# Antibody swaps against a microsporidian peptidyl-tRNA hydrolase

Target, peptidyl-tRNA hydrolase from Microsporidia: MAFVQYILLRDDLNFSRGALVAQACHSSVCSIEKYRGHPDTIEYLRDLKSMAKIVLKIGEKDVKETESYLVAKGIDHTVWIESPENIPTCISLRPYSRDQIPEVVEYFRRFRLFA

Starting antibody Fv, with heavy (HC) and light (LC) variable domains each numbered sequentially: VH: DVQLQESGPSLVKPSQTLSLTCSVTGDSITNNYWSWIRKFPGNRLEYMGYVSDYGSTDYNPSLKSRISITRDTSKNQYYLDLNSVTTEDTATYYCANIKLDYWGQGTLVTVSA VL: DIVLTQSPATLSVTPGNSVSLSCRASQSILSSLHWYQQKSHESPRLLIKFAKILESGIPSRFSGSGSGTDFTLSINSVETEDFGMYFCQQNEKLPLTFGGGTKLEIK

A model of the two together, with the target as the first chain:
């Protein structure tokens, strides 16, 4: 199974490029650490040269809806709240195999790649 | 093991605020999303809402603006406040994680004049 | 809200016989349906998750089937400890909702 970490990063903030990259890093590390005991996370980290991530764009208006969707479906995730602004900047999942979450993969097609 | 225990008054008068505490042991409340569920006489179960691991909330629209779920991370507790209760709010109240695989024992709250 | 309708409301059975409990959703919830048991004076206990997956520690006489709108909990060879209330619960969308329950009682 190929494990991947989905990351939904705000694309509508007045942050520098470096500050945005830091948000994704914060969220990714928090999700990995929060779920470090999960078998999928352990397997994902077994090959450190192959830690696949998919980074998608998300806007302010979609953050609460997406969080609610993930909560309802029981999908393990972290929402990063940036200080001092006290706003959500990034949602990241723990590592999942895409085969485990086909409905979530389909739901995420509404977001474009962060390119 | 994660354990949840509800506490609070068993009798509340109409128009008052129902306030309950959930004490969580065996894990930090900052590691999960936590919910309140109630069971009415006649065995109907209702999801009331959650508080997230970072303090954000979501509430069942059926409760509108009457509900508040808060937490105190230093005490490892989260709380339910339900305003302006009526006899229709008589129920057994449970705390649970959002995935509903850990439940408290439940506490019966009667709303009566 | 997604409405879950359970039937029958009450099911009387002699221990050793098998039963099936029904849960129907008002719209497709795919496989996002879970089954709980609740005995008198106890909290709900998760039996089956995602329609078909047996929760750890639950006896193999319990099984679940279905997808979309029609779901079934089956108990093969009911034991005396199985009597109580059974609820289905959906997590396709918030608010989470529960069925009205089926009471399983001794005949």
């Amino acid at each position: 199974m190929a494990f991947v970490q989905y990351i939904l990063l705000r694309d509508d903030l007045n942050f520098s490029r470096g500050a945005l990259v830091a948000q994704a890093c914060h969220s990714s590390v928090c999700s990995i650490e929060k779920y470090r005991g999960h078998p999928d996370t352990i397997e994902y980290l077994r090959d450190l040269k192959s830690m696949a991530k998919i980074v998608l764009k998300i806007g302010e208006k979609d953050v609460k809806e997406t969080e609610s969707y993930l909560v309802a479906k029981g999908i393990d995730h972290t929402v990063w709240i940036e200080s001092p602004e006290n706003i959500p900047t990034c949602i990241s999942l723990r590592p999942y195999s895409r085969d485990q979450i086909p409905e979530v993969v389909e739901y995420f097609r509404r977001f474009r790649l962060f390119a | 093991d994660v354990q949840l225990q509800e506490s609070g008054p068993s009798l509340v008068k109409p128009s008052q605020t129902l306030s309950l505490t959930c004490s969580v042991t065996g894990d930090s409340i900052t590691n999960n999303y936590w919910s309140w569920i109630r069971k009415f006489p006649g065995n109907r179960l209702e999801y009331m809402g959650y508080v997230s691991d970072y303090g954000s909330t979501d509430y069942n629209p059926s409760l509108k603006s009457r509900i508040s779920i808060t937490r105190d991370t230093s005490k490892n507790q989260y709380y339910l406040d339900l305003n302006s209760v009526t006899t229709e709010d008589t129920a057994t109240y449970y705390c649970a994680n959002i995935k509903l695989d850990y439940w408290g024992q439940g506490t019966l709250v009667t709303v009566s004049a | 809200d997604i409405v879950l309708t359970q039937s029958p409301a009450t099911l009387s059975v002699t221990p050793g016989n098998s039963v099936s409990l029904s849960c129907r959703a008002s719209q497709s919830i795919l496989s996002s349906l879970h089954w709980y048991q609740q005995k008198s004076h106890e909290s709900p206990r998760l039996l089956i998750k995602f329609a078909k997956i047996l929760e750890s520690g639950i006896p193999s006489r319990f099984s679940g089937s279905g997808s979309g709108t029609d779901f079934t909990l089956s108990i093969n060879s009911v034991e005396t400890e199985d009597f109580g209330m059974y609820f289905c619960q959906q997590n396709e969308k918030l608010p989470l909702t529960f069925g009205g329950g089926t009471k399983l009682e001794i005949k």

All structures and binding outcomes here are computed predictions, not laboratory measurements.

## The heavy-chain loops

How does HC Y33W, in CDR-H1, compare with the starting design, the first template?

Result: The mutant scores below the template, and the swap is dropped. HC Y33 hydrogen-bonds to target E67 and H77 while resting against V71 and H77. Tryptophan keeps the packing but loses the hydrogen bonds, and HC Y54 stops packing against target E67. A larger ring apparently cannot replace a well-placed hydroxyl.

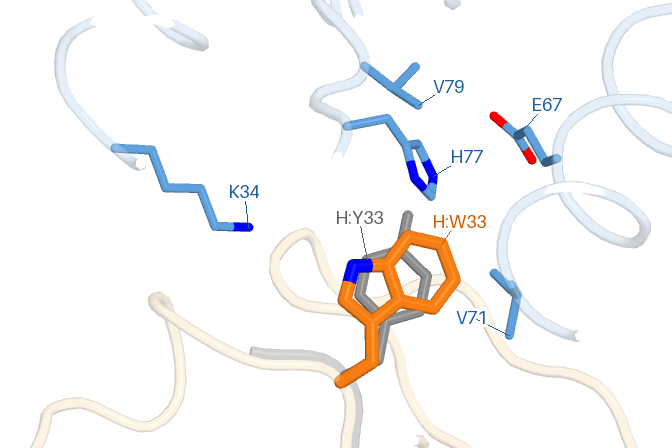
HC Y33W near target K34, E67, V71, H77 and V79, with the old side chain gray, the new one orange and target residues blue. Throughout, dashed lines are the polar contacts of just the one model drawn; only those that persist from model to model count as bonds in the text.

What does HC S56G do in CDR-H2?

Result: This mutant is expected to be a stronger binder and becomes the template. Serine hydrogen-bonds to target K64, whereas glycine makes no lasting contact, so the contacts do not explain the gain. Glycine may let the loop adopt a more comfortable backbone shape.

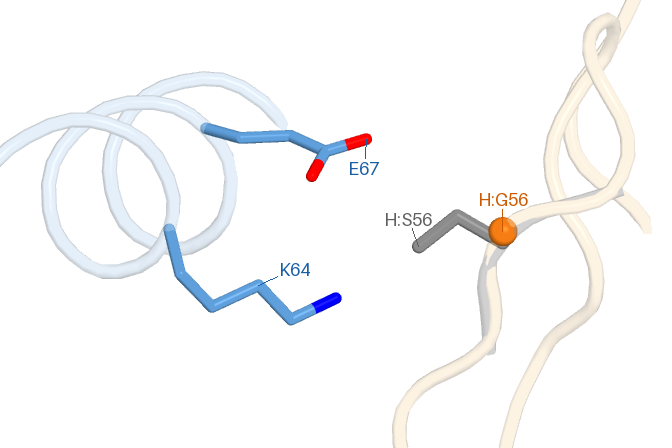
HC S56G with target K64 and E67.

How does HC I98L, in CDR-H3, fare?

Result: It scores far below the template and is discarded. Isoleucine lies against target V71, but with leucine the model finds no reliable binding arrangement. These side chains are equal in size and differ in where they branch, which suggests that shape matters here.

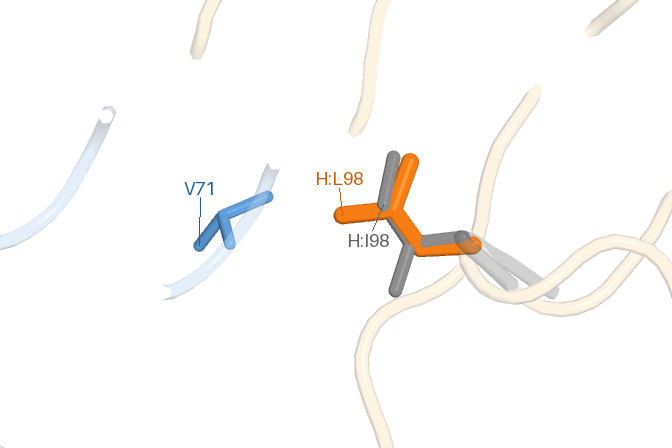
HC I98L beside target V71.

## The light-chain loops

What follows from LC E92P in CDR-L3?

Result: A much weaker binder is predicted, so the glutamate stays. LC E92 forms a salt bridge with target K73, though it also sits near the like-charged target E103. The proline mutant cannot be placed on the target with confidence. Proline removes the charge and restricts the backbone, and either could be responsible.

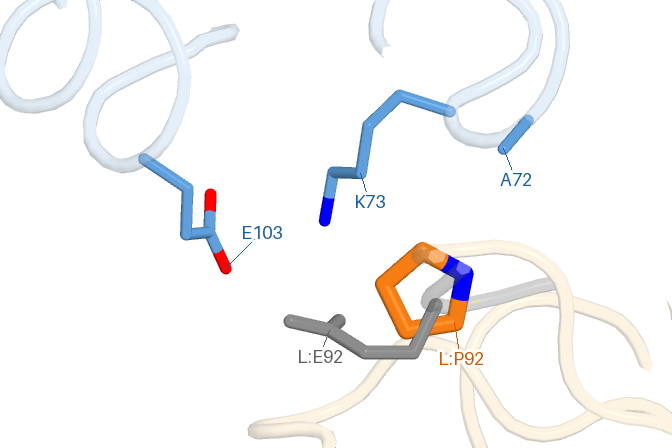
LC E92P with target A72, K73 and E103.

How does LC S32W, in CDR-L1, compare?

Result: The mutant scores about level with the template, which is kept. Serine hydrogen-bonds to target K73. Tryptophan instead lies against target K73 and E103 and hydrogen-bonds to E103, while the LC E92 backbone gains a hydrogen bond to K73. There seems to be room for a large ring, but the added contacts bring no net benefit.

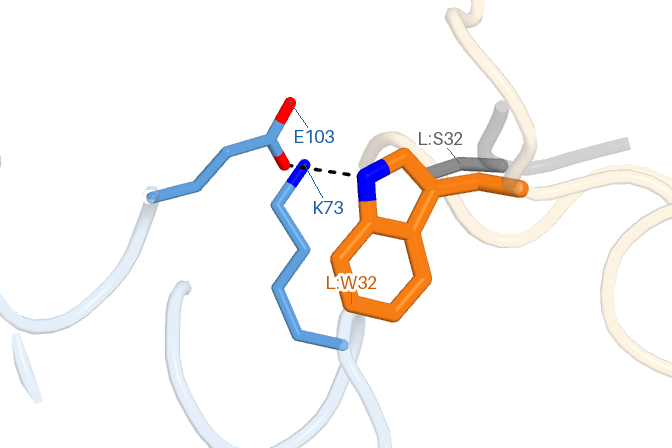
LC S32W with target K73 and E103.

## CDR-H2 and the CDR3 loops

What is the effect of HC Y54H in CDR-H2?

Result: The mutant falls far below the template and is set aside. Tyrosine hydrogen-bonds to target E67 and packs against E67, V79 and I81. Histidine retains all of this except the packing on E67. That modest difference hardly accounts for so large a drop, though a smaller, more polar ring may cover the hydrophobic V79 and I81 less well.

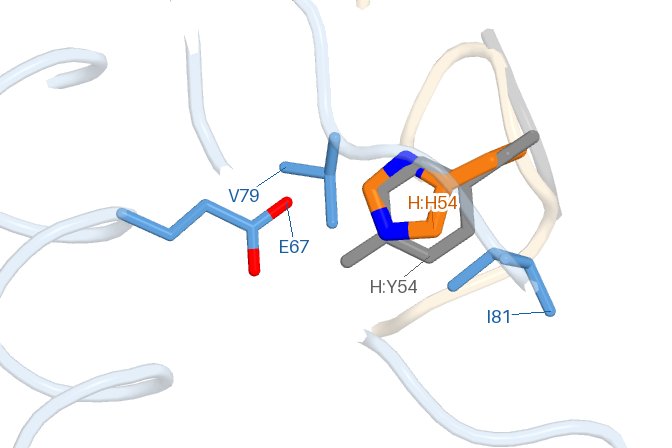
HC Y54H with target E67, V79 and I81.

Where does LC N91Y, in CDR-L3, stand?

Result: Predicted binding is essentially unchanged, and the swap is not adopted. Asparagine touches target A72 and hydrogen-bonds to its backbone. Tyrosine gives up that bond and packs against target A72 and K73, perhaps an even trade.

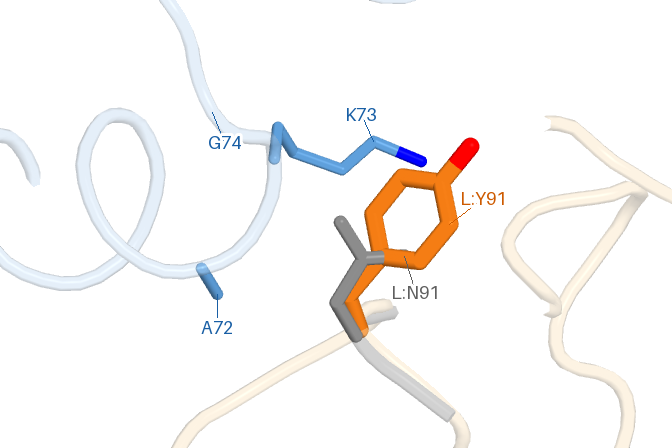
LC N91Y with target A72, K73 and G74.

What happens with HC I98V in CDR-H3?

Result: It scores above the template and takes its place, carrying HC S56G along. Valine meets target V71 just as isoleucine does, so no new contact explains the gain. Both branch at the beta carbon, unlike leucine. The site plausibly favors that shape, with the shorter valine fitting more easily.

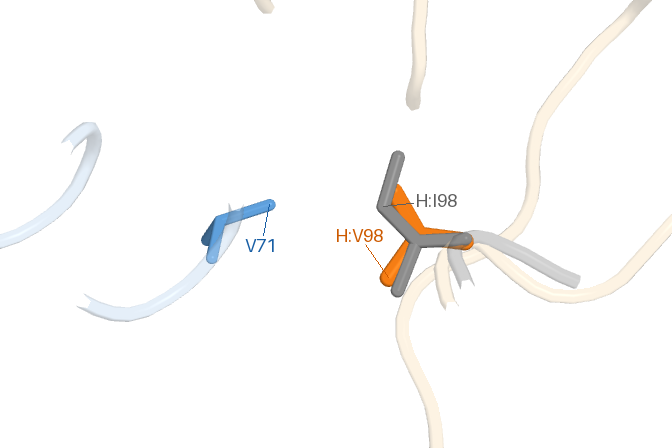
HC I98V beside target V71.

How does HC Y54N fare in CDR-H2?

Result: This mutant is expected to be a far weaker binder, and tyrosine remains. Asparagine hydrogen-bonds to the backbone of target V79 and still touches I81, but loses the contacts with E67 and the packing on V79. HC D53 gains packing against target K34, without rescuing the design. Together with histidine, this suggests a need for a large ring spanning target E67 and the hydrophobic strand residues.

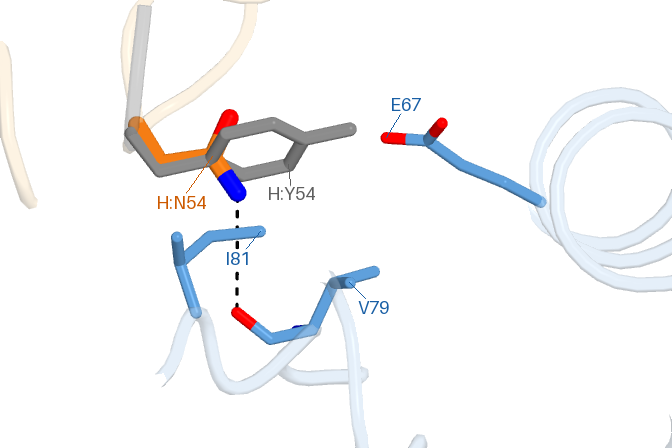
HC Y54N with target E67, V79 and I81.

## CDR-L1, CDR-H2 and CDR-L3

What does LC L30I do in CDR-L1?

Result: The mutant and the template score about the same, so leucine is retained. Either side chain rests against target E103. This contact appears much less sensitive to branching than the one at HC position 98.

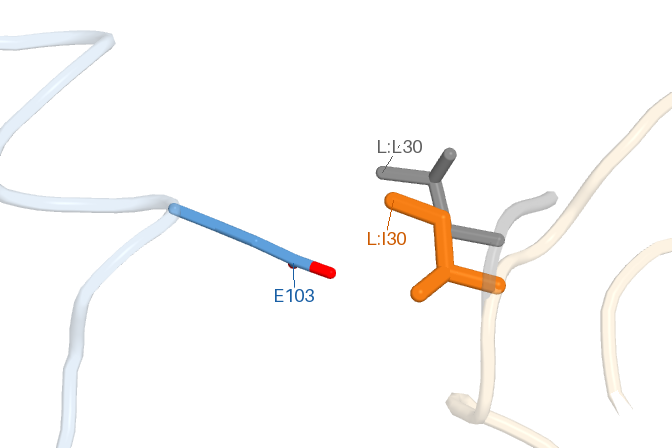
LC L30I beside target E103.

How does HC Y50F, in CDR-H2, compare?

Result: Weaker binding is predicted, and the template stands. Both rings pack against target V71, so that contact does not explain the loss. Phenylalanine lacks only the hydroxyl, which may help tyrosine suit the polar surroundings of this hydrophobic spot.

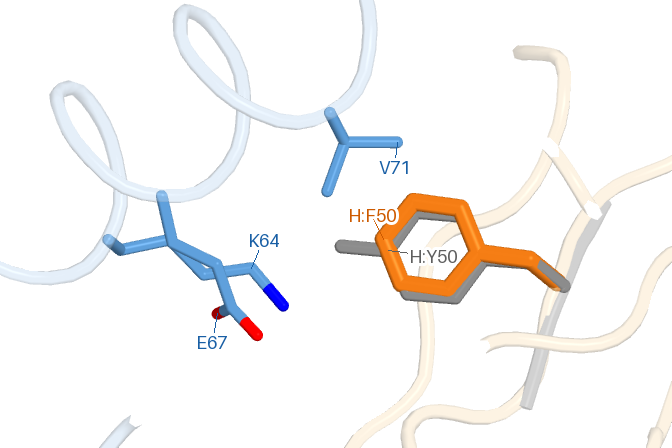
HC Y50F with target K64, E67 and V71.

What comes of LC N91G in CDR-L3?

Result: Scoring above the template, this mutant replaces it. Asparagine's contacts with target A72 give way to a hydrogen bond between the glycine backbone and the backbone of target K73. LC S31 also gains backbone and side-chain hydrogen bonds to target E103, and LC L96 now packs against A72. Removing the side chain probably lets the light chain settle closer, a benefit that tyrosine would not offer.

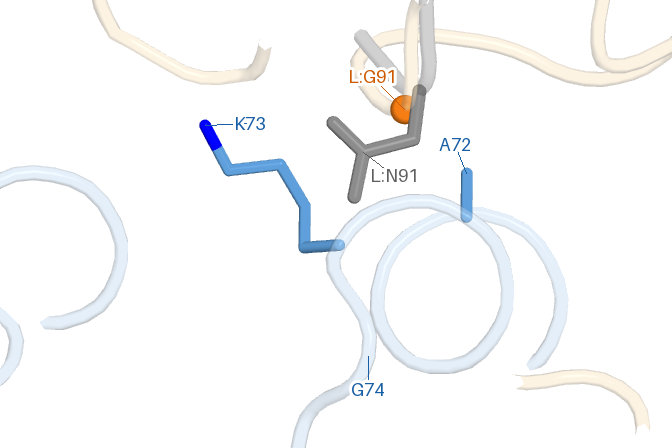
LC N91G with target A72, K73 and G74.

What is the effect of LC S32G in CDR-L1?

Result: No real change in binding is predicted, and serine stays. Glycine loses the hydrogen bond to target K73 and makes no persistent contact of its own. Since tryptophan is also neutral in an earlier template, this side chain seems to contribute little.

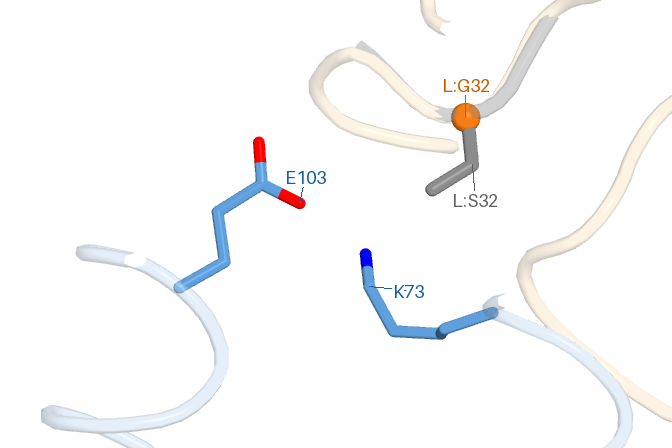
LC S32G with target K73 and E103.

## CDR-H1 and CDR-H3

How does HC Y33Q fare in CDR-H1?

Result: It scores below the template and is not carried forward. Tyrosine here hydrogen-bonds to target E67 and H77 and packs against E67, V71 and H77. Glutamine keeps only the bond to H77. HC D53 gains packing on target K34, but the HC T57 backbone loses its hydrogen bond to target K64. Tryptophan supplies packing and glutamine some hydrogen bonding, yet the position seems to need tyrosine's combination.

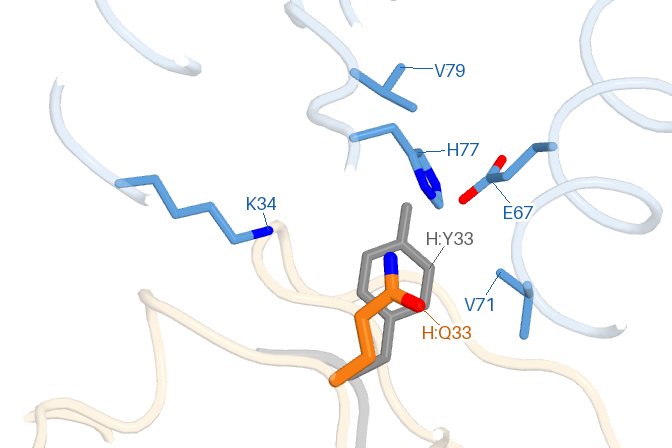
HC Y33Q with target K34, E67, V71, H77 and V79.

What does HC K99S do in CDR-H3?

Result: The mutant is expected to be a much weaker binder, so lysine is kept. Lysine lies along target G74 and forms a salt bridge with D76, both in a loop. Serine, short and uncharged, only grazes G74. The loss of reach and positive charge is the likely cause.

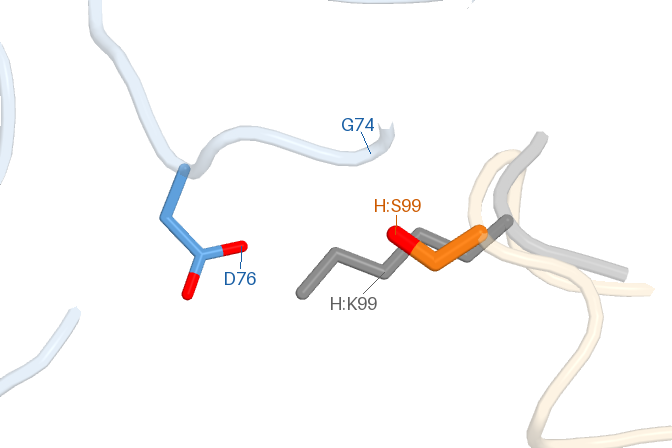
HC K99S with target G74 and D76.

## The whole interface

The best design combines HC S56G/I98V with LC N91G. It scores far above the starting design, and its interface is modelled with confidence.

Its sequence: VH: DVQLQESGPSLVKPSQTLSLTCSVTGDSITNNYWSWIRKFPGNRLEYMGYVSDYGGTDYNPSLKSRISITRDTSKNQYYLDLNSVTTEDTATYYCANVKLDYWGQGTLVTVSA VL: DIVLTQSPATLSVTPGNSVSLSCRASQSILSSLHWYQQKSHESPRLLIKFAKILESGIPSRFSGSGSGTDFTLSINSVETEDFGMYFCQQGEKLPLTFGGGTKLEIK

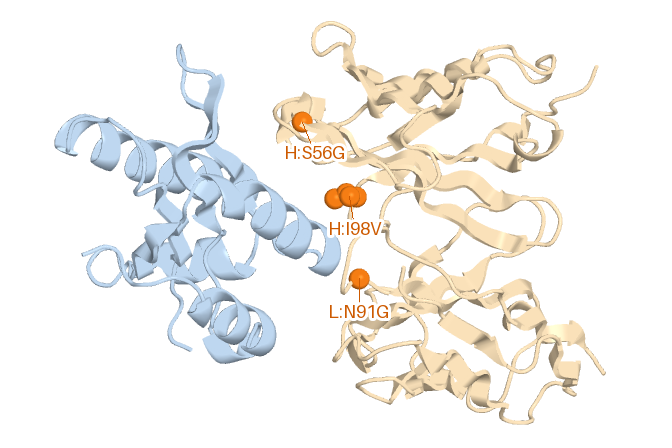
The whole final complex, with the target pale blue, the binder pale orange and the side chains that differ from the start shown as orange spheres.

## What this target wants from a binder

The predictions favor tyrosines around the target helix bearing E67 and V71 and the strand beside it. HC Y33 and Y54 each combine ring packing with a hydrogen bond to target E67, with HC Y33 also engaging H77 and HC Y54 covering V79 and I81. HC Y50 packs on target V71 and, in the final model, hydrogen-bonds to K64. A small, beta-branched hydrophobic residue at HC position 98, preferably valine, also meets target V71.

Complementary charges surround this core: HC K99 pairs with target D76, and LC E92 with target K73. HC D53 pairs with target K34, although no mutant tests it.

Glycine is favored at HC position 56 and LC position 91, where backbone freedom or clearance seems to matter more than a side-chain hydrogen bond. LC positions 30 and 32 tolerate the swaps tried without benefiting from them.

The predictions argue against replacing these tyrosines, even with other aromatics, and especially against smaller polar residues at HC position 54. They also strongly disfavor leucine at HC position 98, serine at HC position 99 and proline at LC position 92.